A lone aspartate stands out among the leucines and phenylalanines that line the binding site on the target, the FAD assembly factor SdhE from an unclassified Eikenella.

The target sequence is: MRFQTQRGLLGLGILLKQFMAAKFSRLSGTKLAVFTKLLTSPDSELFAQVNGQNLAADAKSESLLGKIRNSR

The starting design, a 79-residue minibinder, is: SMSPFERYAEILAEIPALRGHIERTRRARAEASPERSSFKSIASAVLTVYFKELEKGNPRLAERLKRLAVGILLEALAA

Here is the predicted structure of the unmutated complex.
Amino acid sequence: MRFQTQRGLLGLGILLKQFMAAKFSRLSGTKLAVFTKLLTSPDSELFAQVNGQNLAADAKSESLLGKIRNSR
Amino acid sequence: SMSPFERYAEILAEIPALRGHIERTRRARAEASPERSSFKSIASAVLTVYFKELEKGNPRLAERLKRLAVGILLEALAA
């Protein structure tokens, strides 16, 4: 398994865990729906979007992805 | 209607790592509103274990956990 791919997955796991701890409880309405939609993606696509390798389909998804990326 | 815990009990029983998290969440729900916040709390616990199992390299279990969390969140959005 490639080190870079595995390191990327581990880093995303930590980032998402920090997002869950800090910001998830405050999601409601439209933002919670956007988050749920992101979760329906395959893990590889989800992590590529969180990493910034792929753009999300819409601006609301990108805004939420930005919040996830900034949870460091 | 059934609580999120009761609806997902069979899947949760197959995943011992979830049992403590889910039971703690169910007890907290009994002290608060059983609606959207209860569903969000259960989903949060399931997603926490999803991330753990993904890090462990258990992708089949991680996928089941993610699907469970999505189902629970969809119920929270409907409430």

All structures and outcomes here are computed rather than measured, so real binding may differ. The binder meets the target through its third and fourth helices. Each mutant is made from the baseline, the best design so far, and compared with it.

The first mutant carries Y50W, L54A and L77R. On binder helix 3, Tyr50 hydrogen-bonds to that aspartate, target Asp43, and Leu54 rests on target Phe47; on helix 4, Leu77 covers target Leu32 and Ala33. The mutant is predicted to bind less strongly than the baseline. Trp50 keeps the hydrogen bond and adds target Leu39, Leu46 and Phe47, but Ala54 hardly reaches the target and Arg77 gives up Leu32. Losing the two leucines probably costs more than the larger ring returns.

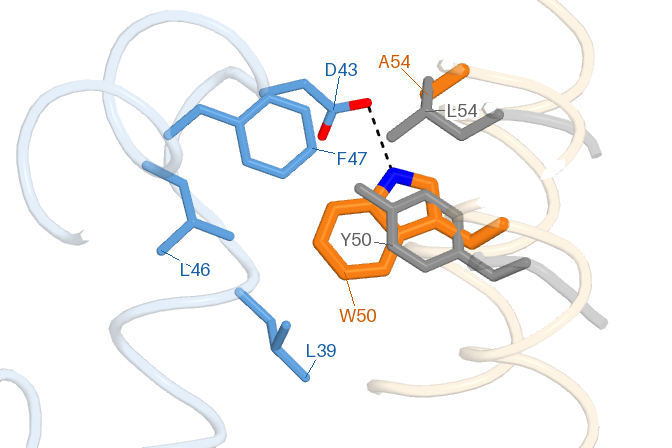
Y50W and L54A beside target Leu39, Asp43, Leu46 and Phe47, with old side chains gray, new ones orange and target residues blue. The close-ups each come from a single predicted structure, whose polar contacts are dashed; the description keeps to bonds found in a majority of the models.

K40W, S44I and F51W all lie on helix 3. Lys40 lies against target Phe24 and Leu32 and hydrogen-bonds to the backbone of Ser25 and Leu27. Ser44 also meets target Phe24, and Phe51 covers target Leu16, Lys17 and Met20. The mutant is expected to lose much of its affinity. No reliable bound arrangement emerges; three enlarged side chains may overcrowd this face.

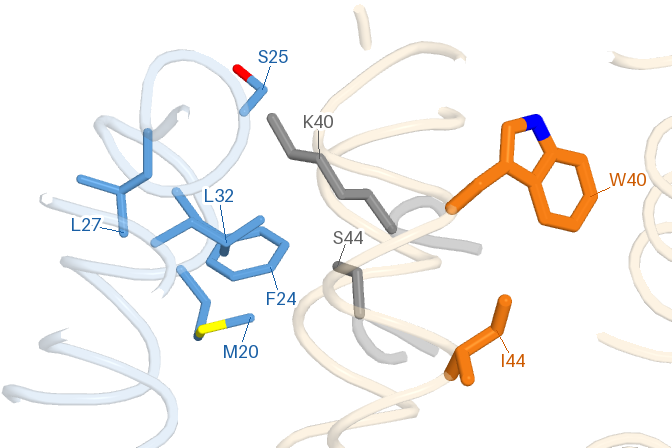
K40W and S44I, overlaid on the baseline pose near target Met20, Phe24 and Leu32.

K40W is next combined with L54G and V70I. Lys40 and Leu54 sit at target Phe24 and Phe47 respectively, and Val70, on helix 4, touches target Leu39 and Thr40. With these replacements, modelled binding appears greatly diminished. The binder cannot be placed with confidence. Glycine removes a nonpolar side chain and tends to weaken helices, though its share of the loss is unknown.

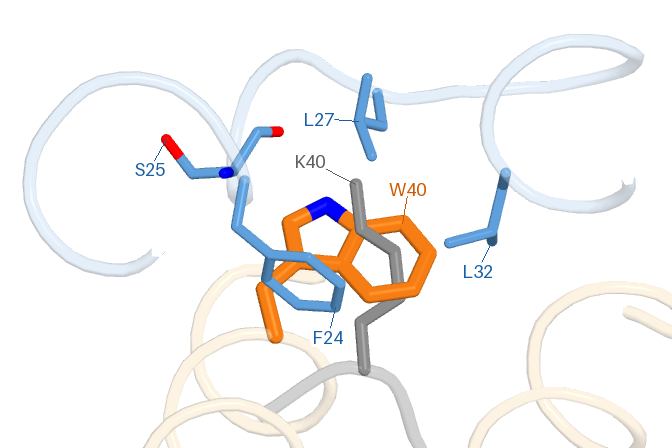
K40W, overlaid on the baseline pose near target Phe24, Ser25, Leu27 and Leu32.

K40M alone exchanges the lysine, with its hydrogen bonds to the target backbone, for an uncharged, flexible chain. This binder outperforms the baseline in the prediction, and K40M is carried forward. Met40 nestles against target Phe24, Ser25 and Leu32 without those bonds. The patch seems to value nonpolar packing more, perhaps because partly burying a charge is costly.

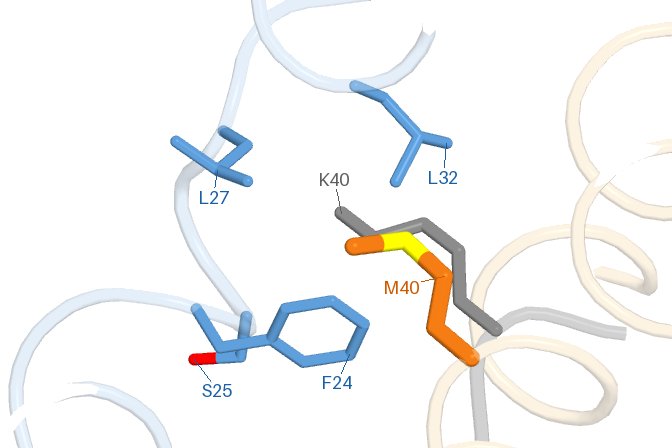
K40M beside target Phe24, Ser25, Leu27 and Leu32.

L54K, E55K and L73W come next. Leu54 contacts target Phe47, its neighbor Glu55 grazes target Leu10, and Leu73, on helix 4, sits among target Phe24, Phe35 and Thr36. The mutant is expected to bind far less avidly than the baseline. There is no dependable complex to inspect, but a charge beside Phe47 and a bulky ring in Leu73's space are both plausible liabilities.

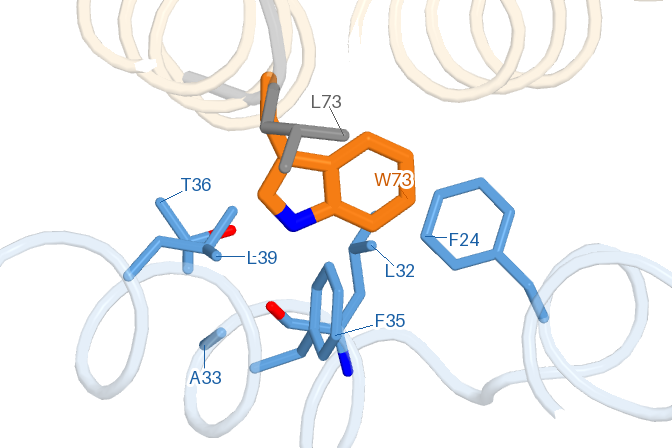
L73W, overlaid on the baseline pose near target Phe24, Phe35 and Thr36.

Another mutant joins S44F, E63K and V70I. Ser44 touches target Phe24, Glu63 on helix 4 holds a negative charge near target Asp43, and Val70 meets target Leu39 and Thr40. Computed binding is weaker than the baseline's. Phe44 adds target Met20, Lys63 finds no lasting partner, and Ile70 keeps the valine's contacts. These contacts do not explain the loss.

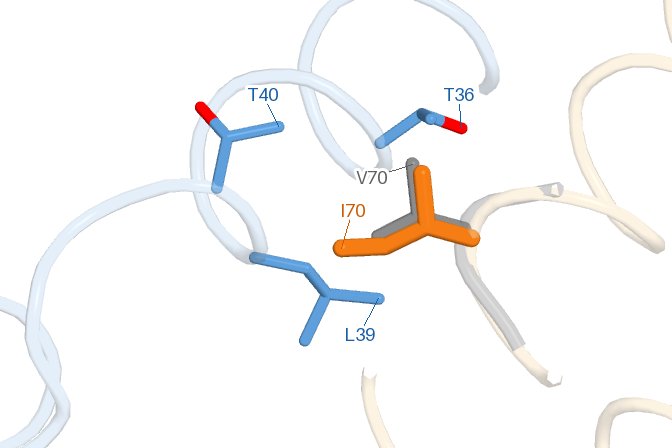
V70I beside target Thr36, Leu39 and Thr40.

F39L, F51M and E63R are made together. Binder Phe39, on helix 3, has no regular target contact, Phe51 leans on target Leu16 in this baseline, and Glu63 is still near target Asp43. The mutant is predicted to gain affinity and becomes the baseline. Met51 lies along target Gly13, Leu16 and Lys17, and binder Leu77 picks up target Gly29, while binder Leu39 and Arg63 form no stable contacts. A better fit at 51 and relief of charge repulsion could both help, but neither is isolated, and the previous mutant also removes Glu63 without a net gain.

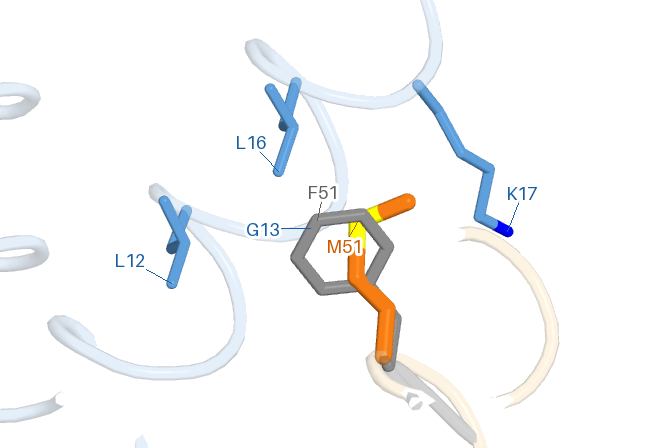
F51M beside target Leu12, Gly13, Leu16 and Lys17.

The next replacements are L47M, P59M and L73M. Leu47, on helix 3, touches target Met20, Phe35 and Leu39; Pro59, early in helix 4, has no consistent partner; Leu73 meets target Phe35 and Thr36. In their presence, modelled binding appears about the same, and the baseline stays. Met47 loses Phe35, Met59 brushes target Leu9, and Met73 spreads over target Phe24, Leu32, Phe35 and Leu39. Elsewhere Met51 gains target Met20, while Leu54 and Val70 let go of target Phe47 and Thr40. Gains and losses seem to cancel.

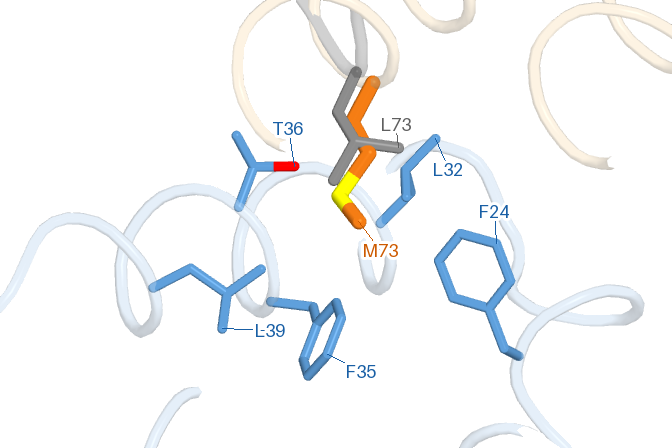
L73M among target Phe24, Leu32, Phe35, Thr36 and Leu39.

P59W, K66V and L77V run along helix 4. Pro59 is free of the target, whereas Lys66 forms a salt bridge with target Asp43 and hydrogen-bonds to the backbone of Leu39 and Ser41. Leu77 covers target Gly29, Leu32 and Ala33. The binder is predicted to underperform the baseline by a wide margin. Its position is uncertain, but valine cannot supply any of the lysine's polar bonds, which likely contributes.

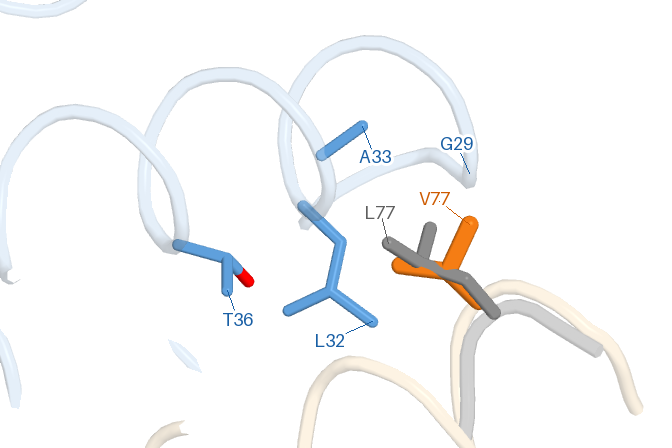
L77V beside target Gly29, Leu32, Ala33 and Thr36.

M40V, L54K and L73I alter three nonpolar residues: Met40 at target Phe24, Ser25 and Leu32, Leu54 at target Asp43 and Phe47, and Leu73 at target Phe35 and Thr36. By the prediction, this mutant should bind much less avidly than the baseline. No trustworthy contacts are available. Valine and isoleucine branch close to the backbone and may fit these helical positions poorly, and Lys54 is again a suspect.

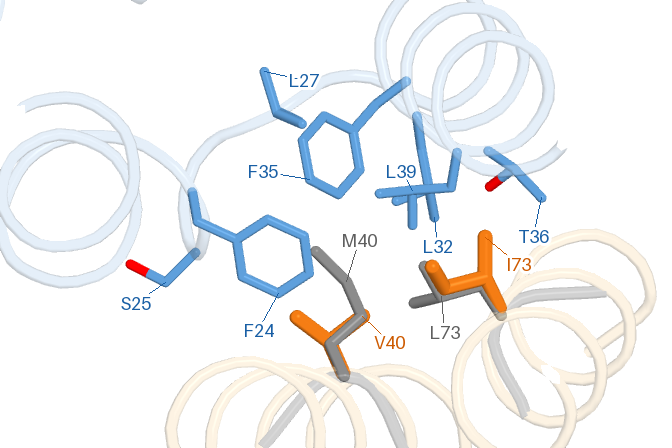
L73I and M40V, overlaid on the baseline pose near target Phe24, Leu32, Phe35 and Thr36.

M40W, M51L and L77W follow. Met40 and Leu77 both touch target Leu32, and Met51 runs along target Gly13, Leu16 and Lys17. The mutant is computed to bind far less strongly than the baseline. The complex is unresolved, possibly because two tryptophans cannot fit around Leu32. Every mutant with Trp40 fares badly, though always with other replacements present.

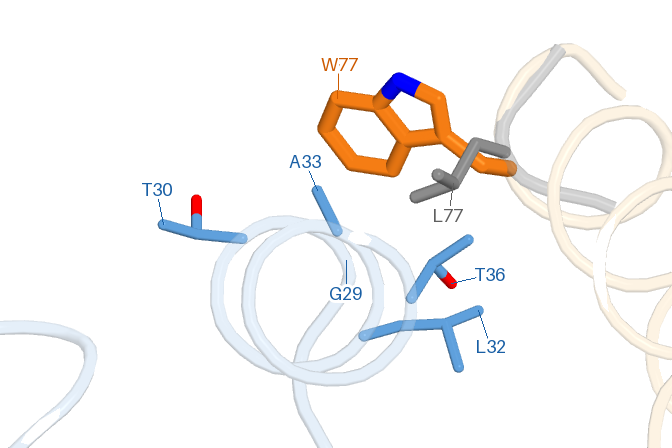
L77W beside target Gly29, Leu32, Ala33 and Thr36.

L54E is a single replacement of the leucine that lies against target Asp43 and Phe47. The mutant is predicted to lose a great deal of affinity. The binder shifts, Glu54 holds no lasting contact, and Lys66 and Leu77 lose their packing against target Leu39 and Gly29. A carboxylate is probably repelled by Asp43 and makes a poor cover for Phe47. A need for nonpolar bulk here would also fit the mutants with alanine, glycine and lysine.

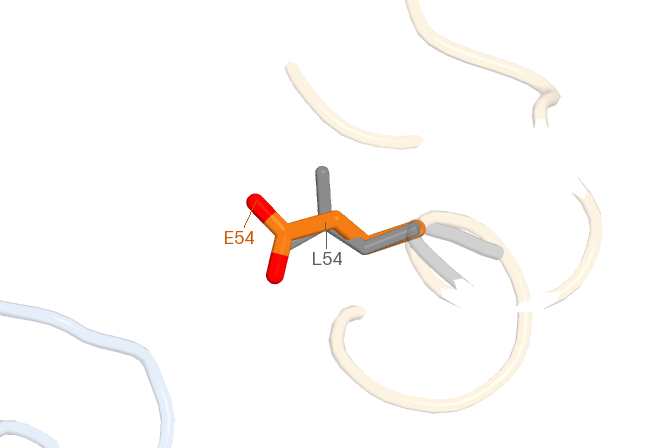
L54E, with the old binder overlaid on the new pose and no target residue near enough to draw.

K66W, L74H and L77Y put rings on helix 4. Lys66 pairs with target Asp43, Leu74 touches target Thr36, and Leu77 covers target Gly29, Leu32 and Ala33. With these in place, predicted binding appears sharply diminished. The binder has no well-defined placement. As with Val66, loss of the salt bridge and backbone bonds is a likely cause, although both mutants also replace Leu77.

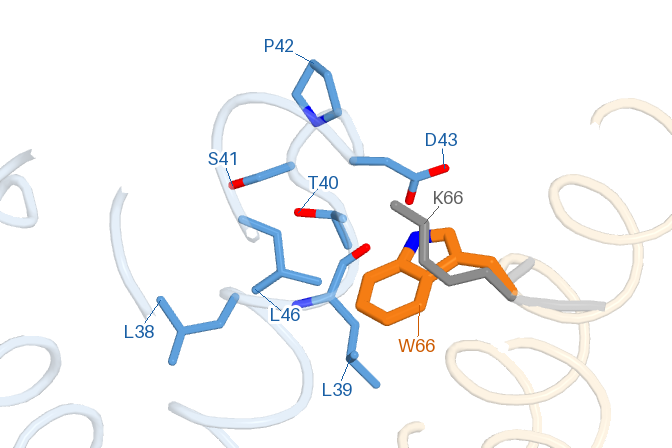
K66W, overlaid on the baseline pose near target Leu39, Ser41 and Asp43.

T25V, A32G and K52S change binder Thr25 in helix 2, Ala32 in a loop and Lys52 in helix 3, none in steady contact with the target. This binder is predicted to outperform the baseline, and all three replacements are kept. The new residues make no regular contacts either, so the interface does not explain the gain; an effect on the binder's own fold is possible.

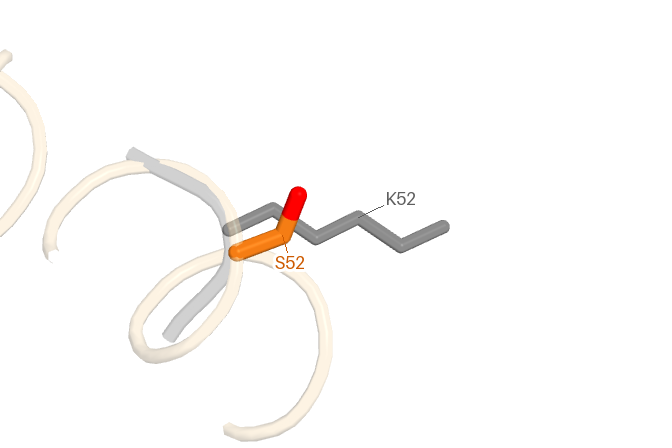
K52S, with no target residue near enough to draw.

R36V, Y50I and A76S form the next set. Arg36, early in helix 3, skims target Ser28, Gly29 and Leu32. Tyr50 hydrogen-bonds to target Asp43 and rests on Phe47, and Ala76, on helix 4, has no stable partner. The mutant is expected to bind far less avidly than the baseline. No convincing complex results. Isoleucine lacks the ring and hydrogen-bond donor that tyrosine and tryptophan share, making Y50I the likeliest cause, though it is not tested alone.

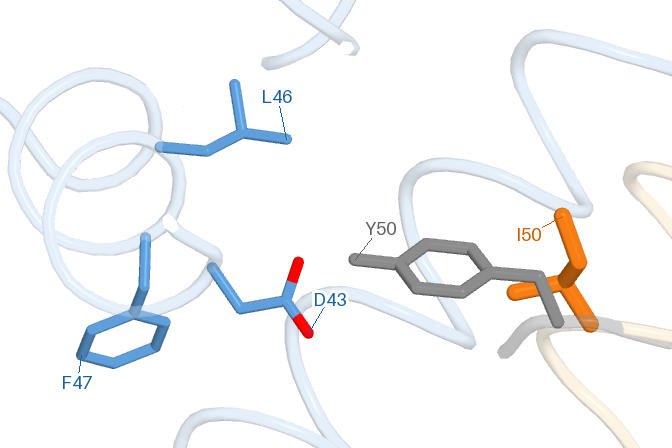
Y50I beside target Asp43, Leu46 and Phe47.

L74A shortens the helix 4 leucine that touches target Thr36. The mutant is predicted to bind about as strongly as the baseline, which is retained. Ala74 no longer holds that contact, suggesting that it contributes little.

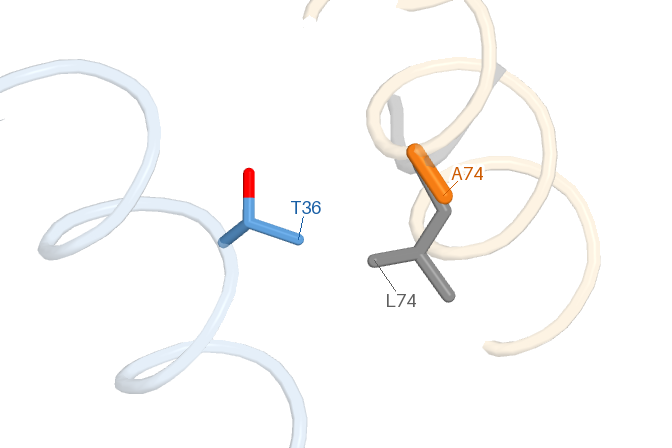
L74A beside target Thr36.

The best design overall carries T25V, A32G, F39L, K40M, F51M, K52S and E63R. It is predicted to bind far better than the starting design, with a confidently modelled interface.

Its sequence is: SMSPFERYAEILAEIPALRGHIERVRRARAEGSPERSSLMSIASAVLTVYMSELEKGNPRLARRLKRLAVGILLEALAA

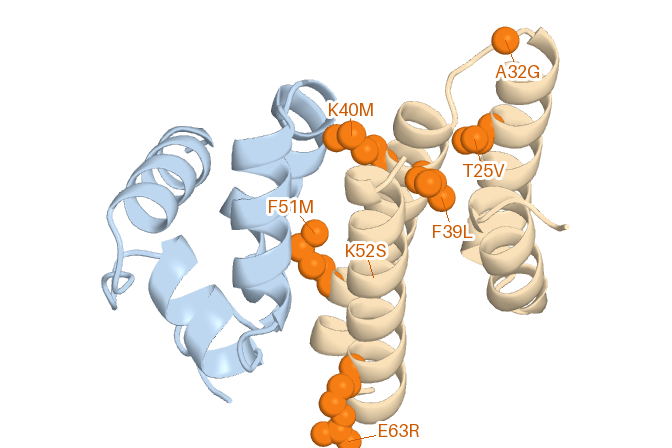
The whole final complex, with the target pale blue, the binder pale orange and side chains that differ from the start as orange spheres.

The predictions favor a nonpolar face of moderate-sized side chains, with polar partners for target Asp43. Those partners are binder Tyr50, an aromatic hydrogen-bond donor, and Lys66, which makes the salt bridge and also binds the target backbone. Single replacements give the firmest guidance: methionine is preferred to lysine at binder position 40, against target Phe24 and Leu32, and leucine is strongly preferred to glutamate at 54, against target Asp43 and Phe47.

Binder Leu47, Val70, Leu73 and Leu77 supply aliphatic packing along the target helix from Leu32 to Thr40. Small Ser44 sits by target Phe24, flexible Met51 lies over target Leu16, and Glu55 pairs with target Lys17. These choices are tested only in combination. Binder position 74 tolerates alanine, and positions away from the interface can also improve predicted binding.

The predictions argue against an acid near target Asp43. Less certainly, they disfavor a tiny or positively charged residue at binder position 54, large rings at 40, 73 or 77, and giving up the polar bonds of Tyr50 or Lys66.